# Side-chain substitutions in a minibinder against a Methanospirillum AraC family regulator

A surface that mixes aromatic, aliphatic and charged groups poses a double problem: a binder must cover the nonpolar side chains while leaving the polar ones with suitable partners. The site studied here, on an AraC family transcriptional regulator from Methanospirillum, was such a surface. All structures and binding outcomes described below came from computation, and none was measured.

Target sequence: MMTSHRIITDPMYIIGIETRTSNQEVLITLPRMWQRLFQENLIAQVPNKISSDIYAIYTTYEGDHTKPYTYILGYQVRDLTEIPPGLTGITIAPASYEVFTARGRLPDAVAQTWEEIWTPEVDARRAYHTDFEIYGEKAANQEDGEVEICIGIA

Starting 94-residue minibinder: MSEQEEILERLKAIVKIFRRSKGRFPASFPFAFVFLSRQASASVLRELKEDLTREERKKVFKGLYANFYENDGDLSIDEEAREFIRREFEELRR

Here is the predicted structure of the unmutated complex.
Amino acid sequence: MMTSHRIITDPMYIIGIETRTSNQEVLITLPRMWQRLFQENLIAQVPNKISSDIYAIYTTYEGDHTKPYTYILGYQVRDLTEIPPGLTGITIAPASYEVFTARGRLPDAVAQTWEEIWTPEVDARRAYHTDFEIYGEKAANQEDGEVEICIGIA
Amino acid sequence: MSEQEEILERLKAIVKIFRRSKGRFPASFPFAFVFLSRQASASVLRELKEDLTREERKKVFKGLYANFYENDGDLSIDEEAREFIRREFEELRR
């Protein structure tokens, strides 16, 4: 598989919804978050968006993949001066990422790409600070789409 | 291959990824599984159930029930499939 590296030198501001979860709970929590995003029409609620891309964010790890973390689903915004009631704002600090691009039928391709990320070789490079997936225009064609998975590295 | 047969094959493939994860982080796995299950007939879900261990059934149907019964959300799932999910969840709580 081919990956790329991306260095993000400026803070990223995200407004969205969040939940504290663990890999033991994700079958319940993650789909509920996606349903909330669409049912509550979150895209219309978030002001000052940089784009309509959906960011799915894994952050505030208590350790590695075996411990709880925070999952955030939202949009990148210019700043956090206007956070609507009931939503959360977060700042993703500058960091380096290894970018894995899921290609193919969605959402299957994203699940398959994460399996490549779990390998001991890749896992040894992970910082376990913040990881995120970007669902942009290329994710709209679910039969043959693309989703970037950005894995924080040390 | 029919649409429902394809959904079953994709669901089985997702389950295999879950099994290989051994508790690792399959970030899009839960989204993928629920997304596909929303499109599945009761017959497909019944066949998938037979491919699962009892412990897997507990996790799977708890998740499906939470998403299709306890959620105030989308009613796009087939009614017979939704009822099958409820019955399996209730059976597994005993």

In the starting model, binder helix 1 formed salt bridges with target Arg105, Asp108 and Glu115. The following loop lay against target Trp114 and Trp118, helix 2 covered a nonpolar patch around target Leu27, Pro31 and Trp34, and helix 4 met target Ile28 and Arg32. All substitutions were in the binder. Each design was built on and compared with the current lead, initially the starting sequence.

## p.Arg10Gln + p.Arg24Tyr + p.Lys59Arg

This design was a much poorer predicted binder and could not be placed reliably on the target. Arg10 in helix 1 had paired with target Asp108, loop residue Arg24 had rested on target His65 and Trp118, and Lys59 in helix 4 had only grazed target Leu27. Neutral glutamine cannot form a salt bridge, which may have contributed.

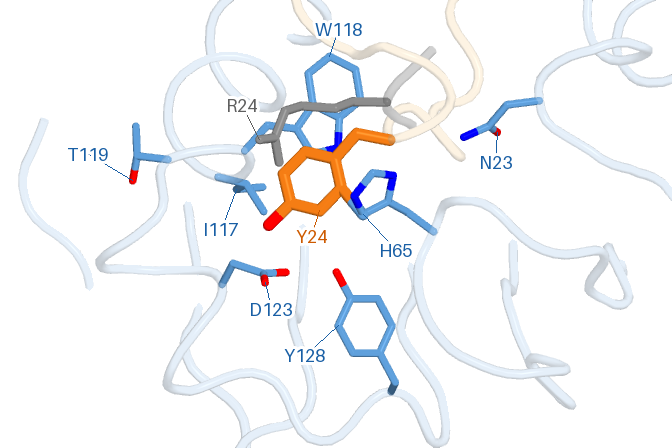
Position 24 in p.Arg24Tyr, with the old side chain gray, the new one orange and target residues, including His65 and Trp118, blue. Throughout, dashed lines are the polar contacts of just the one model drawn; the description keeps to bonds found in a majority of the models.

## p.Phe25Met + p.Phe31Met

The pair was predicted to stabilize the complex and became the current lead. In the loop, Phe25 had contacted target Trp114, whereas Met25 only brushed target Asn23, Val26 and Trp118. In helix 2, Met31 kept the contact with target Trp34 and exchanged target Pro107 for Pro31. Flexible methionine may fit these nonpolar surfaces more easily than a rigid ring, although neither substitution was tested alone.

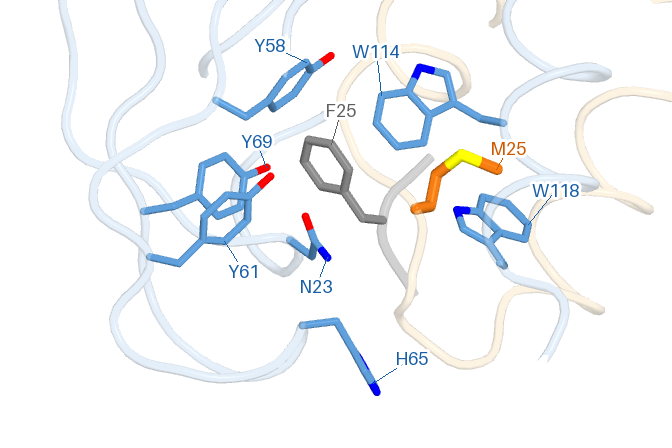
The p.Phe25Met substitution beside target Asn23, Trp114 and Trp118.

## p.Lys22Gly + p.Asn67His

These substitutions were predicted to be strongly deleterious. Loop residue Lys22 had scarcely reached target His65, and glycine made no lasting contact. In helix 4, His67 stayed against target Pro31 but lacked the hydrogen bond from Asn67 to the backbone of target Leu27. Binder Asn71 also lost its bond to target Gln35. New contacts from binder Arg24 and Met25 apparently did not offset these losses or a more flexible loop.

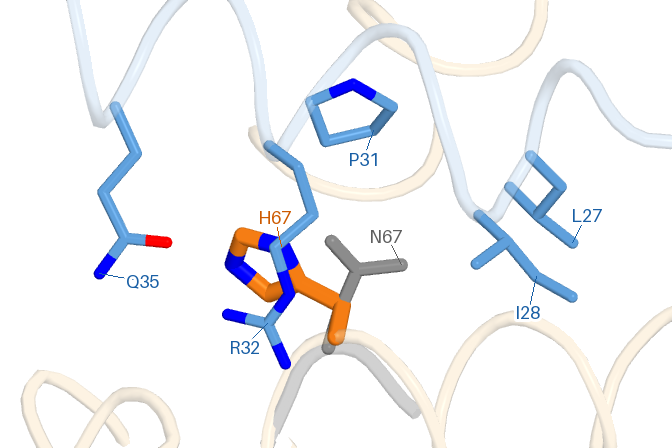
The p.Asn67His substitution near target Leu27, Pro31 and Gln35.

## p.Arg24Met + p.Val60Tyr + p.Gly63Ile

A much poorer predicted binder resulted, with no dependable bound model. Arg24 had lain against target His65 and Trp118, while Val60 and Gly63 in helix 4 had just reached target Leu27. Larger side chains there may have crowded the interface, but their effect could not be separated from removal of the arginine.

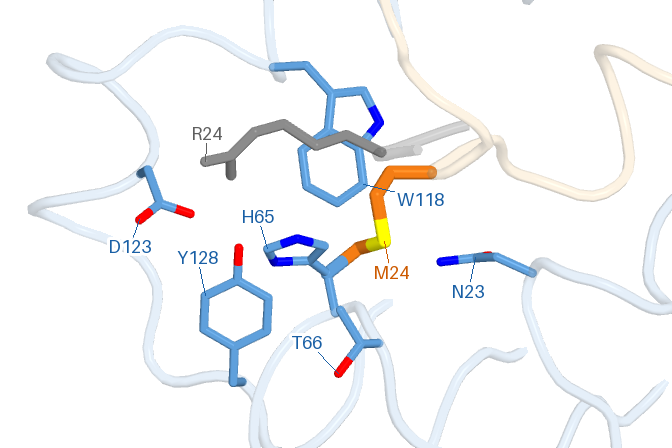
The p.Arg24Met substitution near target His65 and Trp118.

## p.Ser21Phe + p.Ala27Phe

The two phenylalanines were predicted to destabilize the complex severely, leaving its geometry uncertain. Ser21 in helix 1 had sat against target Trp118. Ala27 in helix 2 had nestled among target Leu30, Tyr58 and Tyr71, with a backbone hydrogen bond to Tyr58. One or both spaces probably lacked room for a ring.

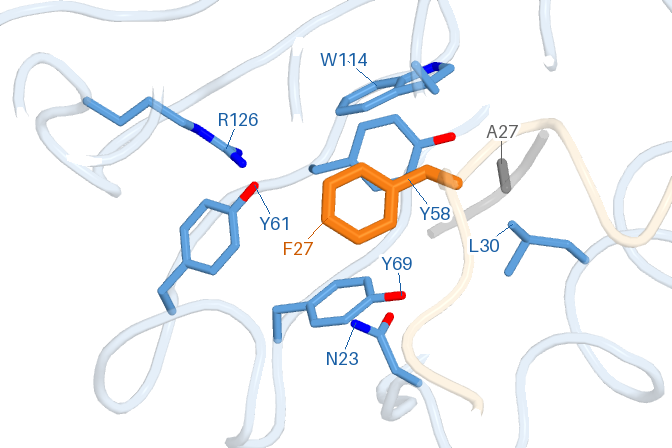
The p.Ala27Phe substitution among target Leu30, Tyr58 and Trp114.

## p.Pro30Ala + p.Met31Tyr + p.Asp74Ser

This combination was predicted to be deleterious. In helix 2, both Ala30 and Tyr31 gave up contact with target Pro31, although the tyrosine reached target Pro107. Loop residue Asp74 had hydrogen-bonded to target Gln35 and Gln39, whereas the shorter serine only skimmed Gln35. Either the nonpolar or the polar losses could have mattered.

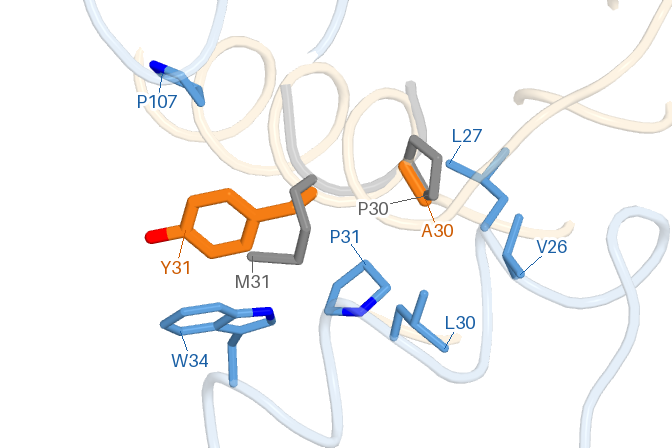
The p.Pro30Ala and p.Met31Tyr substitutions near target Pro31, Trp34 and Pro107.

## p.Ala13Phe + p.Phe29Thr

The design was a poorer predicted binder. Ala13 in helix 1 had made no persistent contact, and phenylalanine reached polar target Gln112. Position 29 in helix 2 remained marginal, trading a light touch on target Leu27 for one on Ala111. These contacts did not explain the decline.

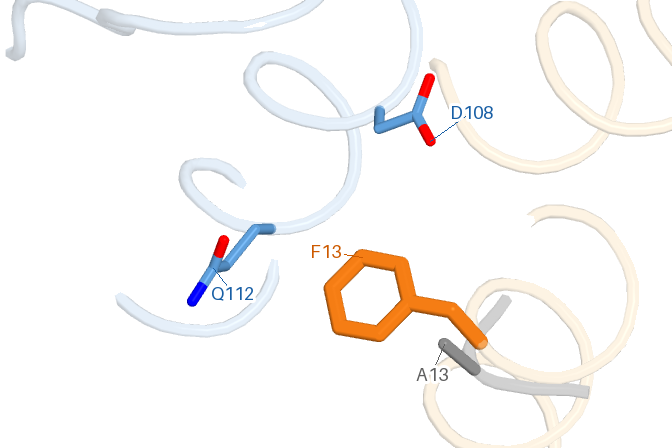
The p.Ala13Phe substitution beside target Asp108 and Gln112.

## p.Pro30Ala + p.Asn67His

Together these were predicted to destabilize the complex. Ala30 retained target Val26 and Leu27 but again lost Pro31, suggesting that the binder's proline ring filled space that a methyl group could not. His67 again lacked the bond to the backbone of target Leu27, and binder Asn71 lost its bond to target Gln35.

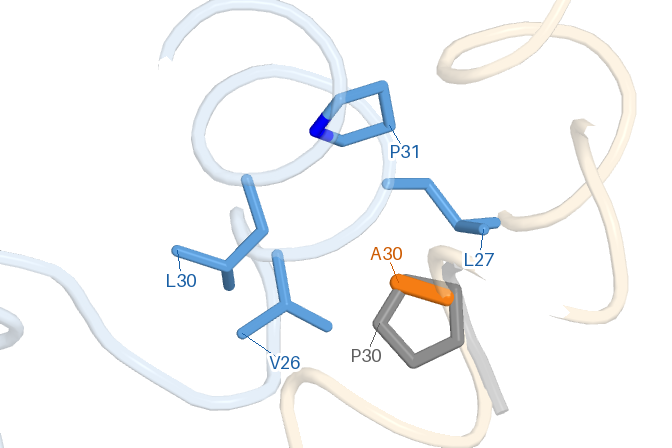
The p.Pro30Ala substitution facing target Val26, Leu27 and Pro31.

## p.Glu6Asn + p.Ala27Ser

The predicted effect was deleterious. In helix 1, Asn6 could not maintain the salt bridge from Glu6 to target Arg105. Ser27 hydrogen-bonded to target Tyr58, Trp114 and Glu133 but left target Leu30 and Tyr71, and binder Phe35 lost target Pro107. The new bonds seemingly did not repay these losses.

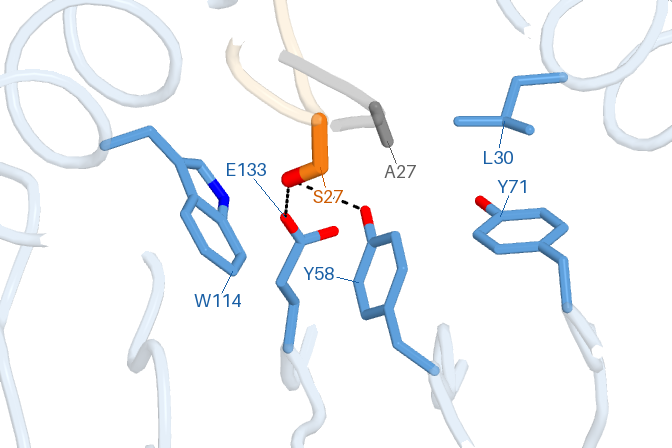
The p.Ala27Ser substitution near target Tyr58, Trp114 and Glu133.

## p.Pro26Ser + p.Phe29Thr + p.Asn67His

This design was a much better predicted binder and became the current lead. Loop residue Pro26 had rested on target Trp114 and Trp118. Ser26 instead contacted target Tyr58 and Trp114 and hydrogen-bonded to the latter, a bond unavailable to proline's side chain. Thr29 grazed target Ala111, His67 moved from target Leu27 and Pro31 to Gln35, and binder Phe18 gained target Leu27, while some contacts elsewhere lapsed.

Because Thr29 and His67 had each appeared in poorer designs, Ser26 was a plausible source of the gain. It was never isolated, however, and the three may have acted together.

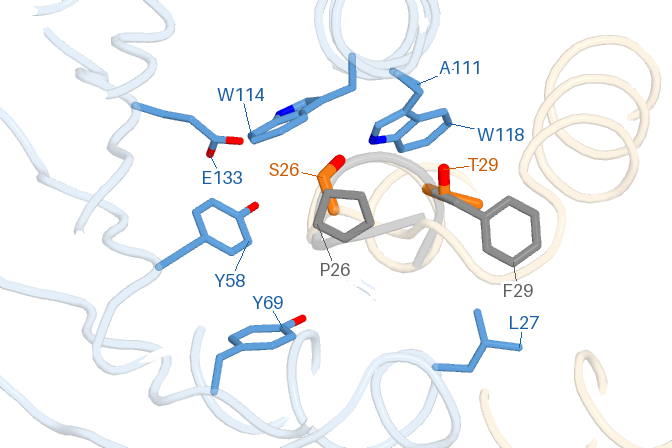
The p.Pro26Ser and p.Phe29Thr substitutions near target Tyr58, Ala111 and Trp114.

## p.Met31Tyr + p.Asn71Tyr

The two tyrosines gave a poorer predicted binder. Tyr31 again exchanged target Pro31 for Pro107. In the binder loop, Asn71 had hardly met target Arg32, whereas its replacement spread across target Arg32, Gln35, Arg36 and Gln39, hydrogen-bonding to the last two. Binder Phe18 lost target Leu27, so the wider contact may have come at the expense of fit elsewhere.

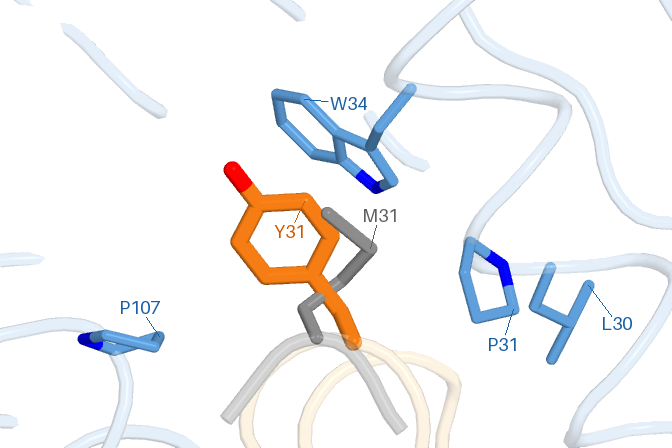
The p.Met31Tyr substitution near target Pro31, Trp34 and Pro107.

## p.Arg24Tyr + p.Ala27Pro + p.Thr29Leu

Marked destabilization of the complex was predicted. Tyr24 kept target His65 and Trp118 and added Asn23 and Thr66, while Leu29 remained peripheral. Pro27 shifted from target Leu30 and Tyr71 toward Trp114 and Glu133, losing the backbone bond to Tyr58. Proline has no amide hydrogen and restricts the backbone, which may explain this rearrangement. Binder Gly23 also lost its bond to target Asn23.

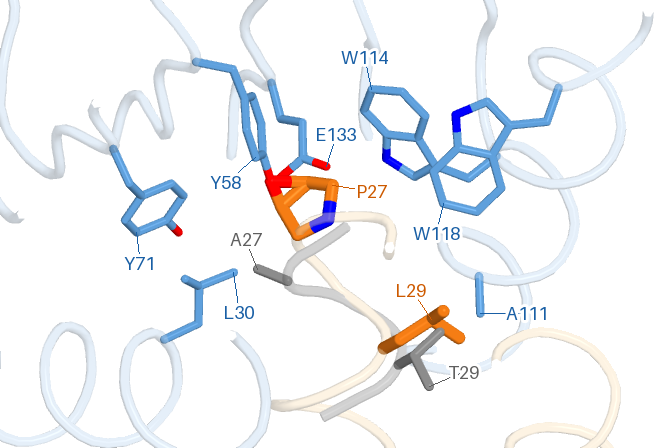
The p.Ala27Pro and p.Thr29Leu substitutions near target Tyr58, Ala111 and Trp114.

## p.Glu6Met + p.Phe18Leu + p.Glu70Asp

This set was predicted to be strongly deleterious. In helix 1, Met6 forfeited the salt bridge to target Arg105, and Leu18 fell short of target Leu27, which Phe18 had reached. Loop position 70 went from no stable contact to a faint one with target Arg32. The helix 1 losses offered the likelier explanation.

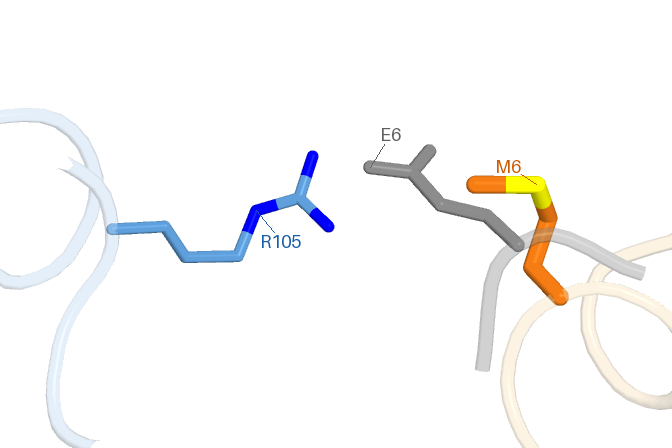
The p.Glu6Met substitution beside target Arg105.

## p.Arg10Phe + p.Lys59Gly + p.Ala66Val

The result was a much poorer predicted binder with no well-defined placement. Arg10 had bridged to target Asp108 and hydrogen-bonded to the backbone of target Leu106, and a phenyl ring can do neither. In helix 4, Lys59 had been peripheral and Ala66 had abutted target Ile28. Glycine and valine, both weaker helix formers, may have added to the cost.

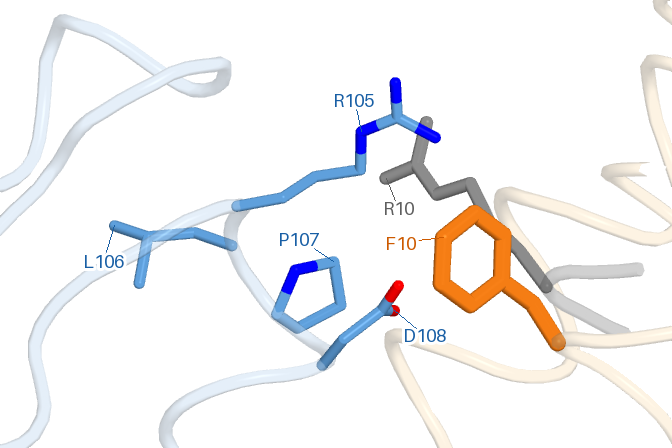
The p.Arg10Phe substitution near target Arg105, Leu106 and Asp108.

## p.Ala27Ser + p.Met31Tyr

These substitutions were predicted to destabilize the complex substantially. Ser27 preserved the alanine's contacts and added hydrogen bonds to target Tyr58 and Tyr71, while Tyr31 once more left target Pro31 for Pro107. Binder Phe18 lost target Leu27, and binder Ser26 lost target Tyr58. Extra bulk in helix 2 may have displaced these residues.

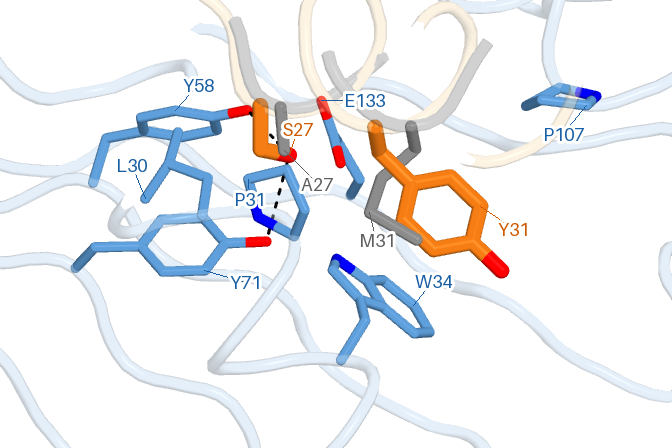
The p.Ala27Ser and p.Met31Tyr substitutions near target Pro31, Trp34 and Tyr58.

## p.Arg20Lys + p.Met25Phe + p.Met31Phe

This design was a far poorer predicted binder. Lys20 in helix 1 kept the salt bridge to target Glu115, and both restored phenylalanines retained the methionines' partners, with Phe31 adding target Pro107. However, binder Phe18, Pro30 and Lys62 lost target Leu27, Pro31 and Ile28, respectively. The rings may have disturbed neighbouring packing, though a cost from lysine could not be excluded.

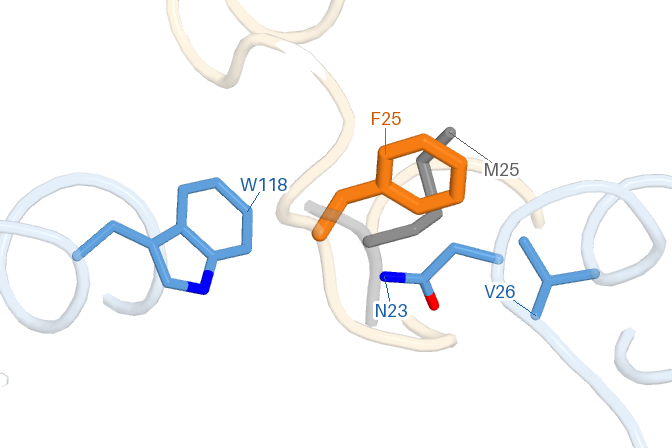
The p.Met25Phe substitution beside target Asn23, Val26 and Trp118.

## p.Arg10Ile + p.Glu70Asp

The pair was predicted to be highly deleterious, and no trustworthy bound arrangement emerged. Glu70 had lacked a consistent target partner, whereas Arg10 had bonded to target Leu106 and Asp108. Loss of its guanidinium group was the likelier cause, consistent with the other replacements at position 10.

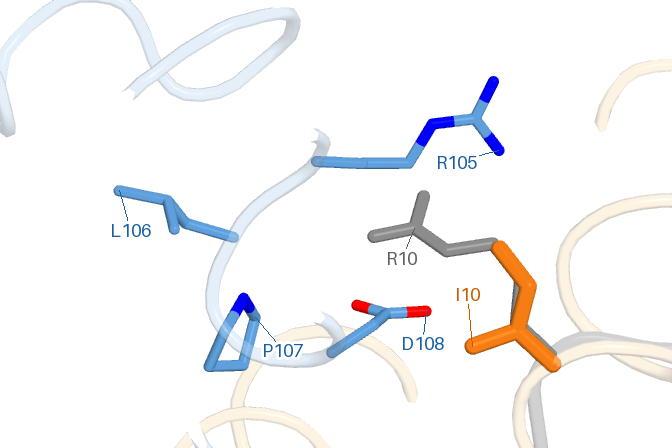
The p.Arg10Ile variant laid onto the earlier design's pose, near target Arg105, Leu106 and Asp108.

## p.Ala13Phe + p.Phe33Ile

A much poorer predicted binder was obtained. Phe13 again reached target Gln112, where alanine had made no regular contact. In helix 2, Ile33 only brushed target Leu27, which Phe33 had covered. Reduced burial of that leucine may have contributed, although Phe13 had also accompanied a decline earlier.

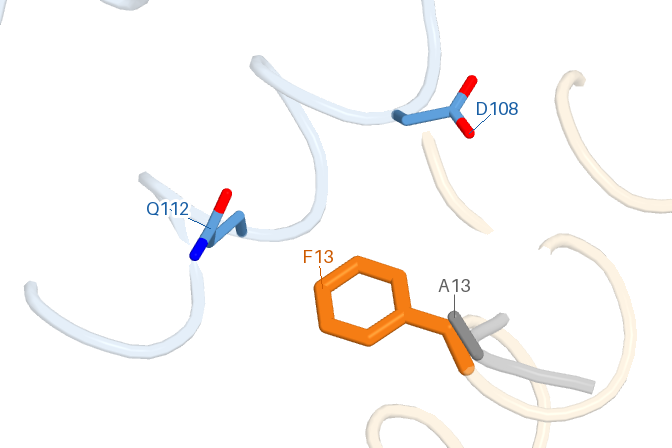
The p.Ala13Phe substitution near target Asp108 and Gln112.

## What the predictions favor at this site

The best design carried p.Phe25Met + p.Pro26Ser + p.Phe29Thr + p.Phe31Met + p.Asn67His. It was a much better predicted binder than the starting sequence, and its interface was modelled with confidence.

Final sequence: MSEQEEILERLKAIVKIFRRSKGRMSASTPMAFVFLSRQASASVLRELKEDLTREERKKVFKGLYAHFYENDGDLSIDEEAREFIRREFEELRR

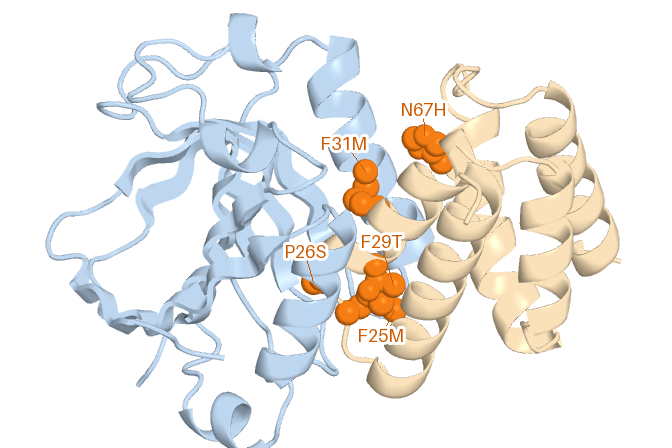
The final complex, with the target pale blue, the binder pale orange and side chains that differ from the start as orange spheres.

Because substitutions came in groups, preferences at individual positions remained inferences. Along helix 1, the predictions favored complementary charges: binder Glu6 for target Arg105, Arg10 for target Asp108, and Arg20 for target Glu115. Every design lacking Arg10 lost a reliable pose.

At the target's aromatic cluster of Tyr58, Tyr71, Trp114 and Trp118, they favored small binder residues: a hydrogen-bonding serine at 26, alanine at 27 and the original serine at 21, with Arg24 retained alongside. On the nonpolar surface running from target Val26 to Trp34, they favored flexible methionines at binder positions 25 and 31, proline at 30, and phenylalanines at 18 and 33 to cover target Leu27. Binder Thr29 and His67 were favored only in combination with Ser26.

The changes to avoid, by these predictions, were removal of the helix 1 charges, replacement of binder Ala27 or Pro30, and aromatic rings at binder positions 13 and 31. Additional contacts were repeatedly insufficient when the existing fit was disturbed.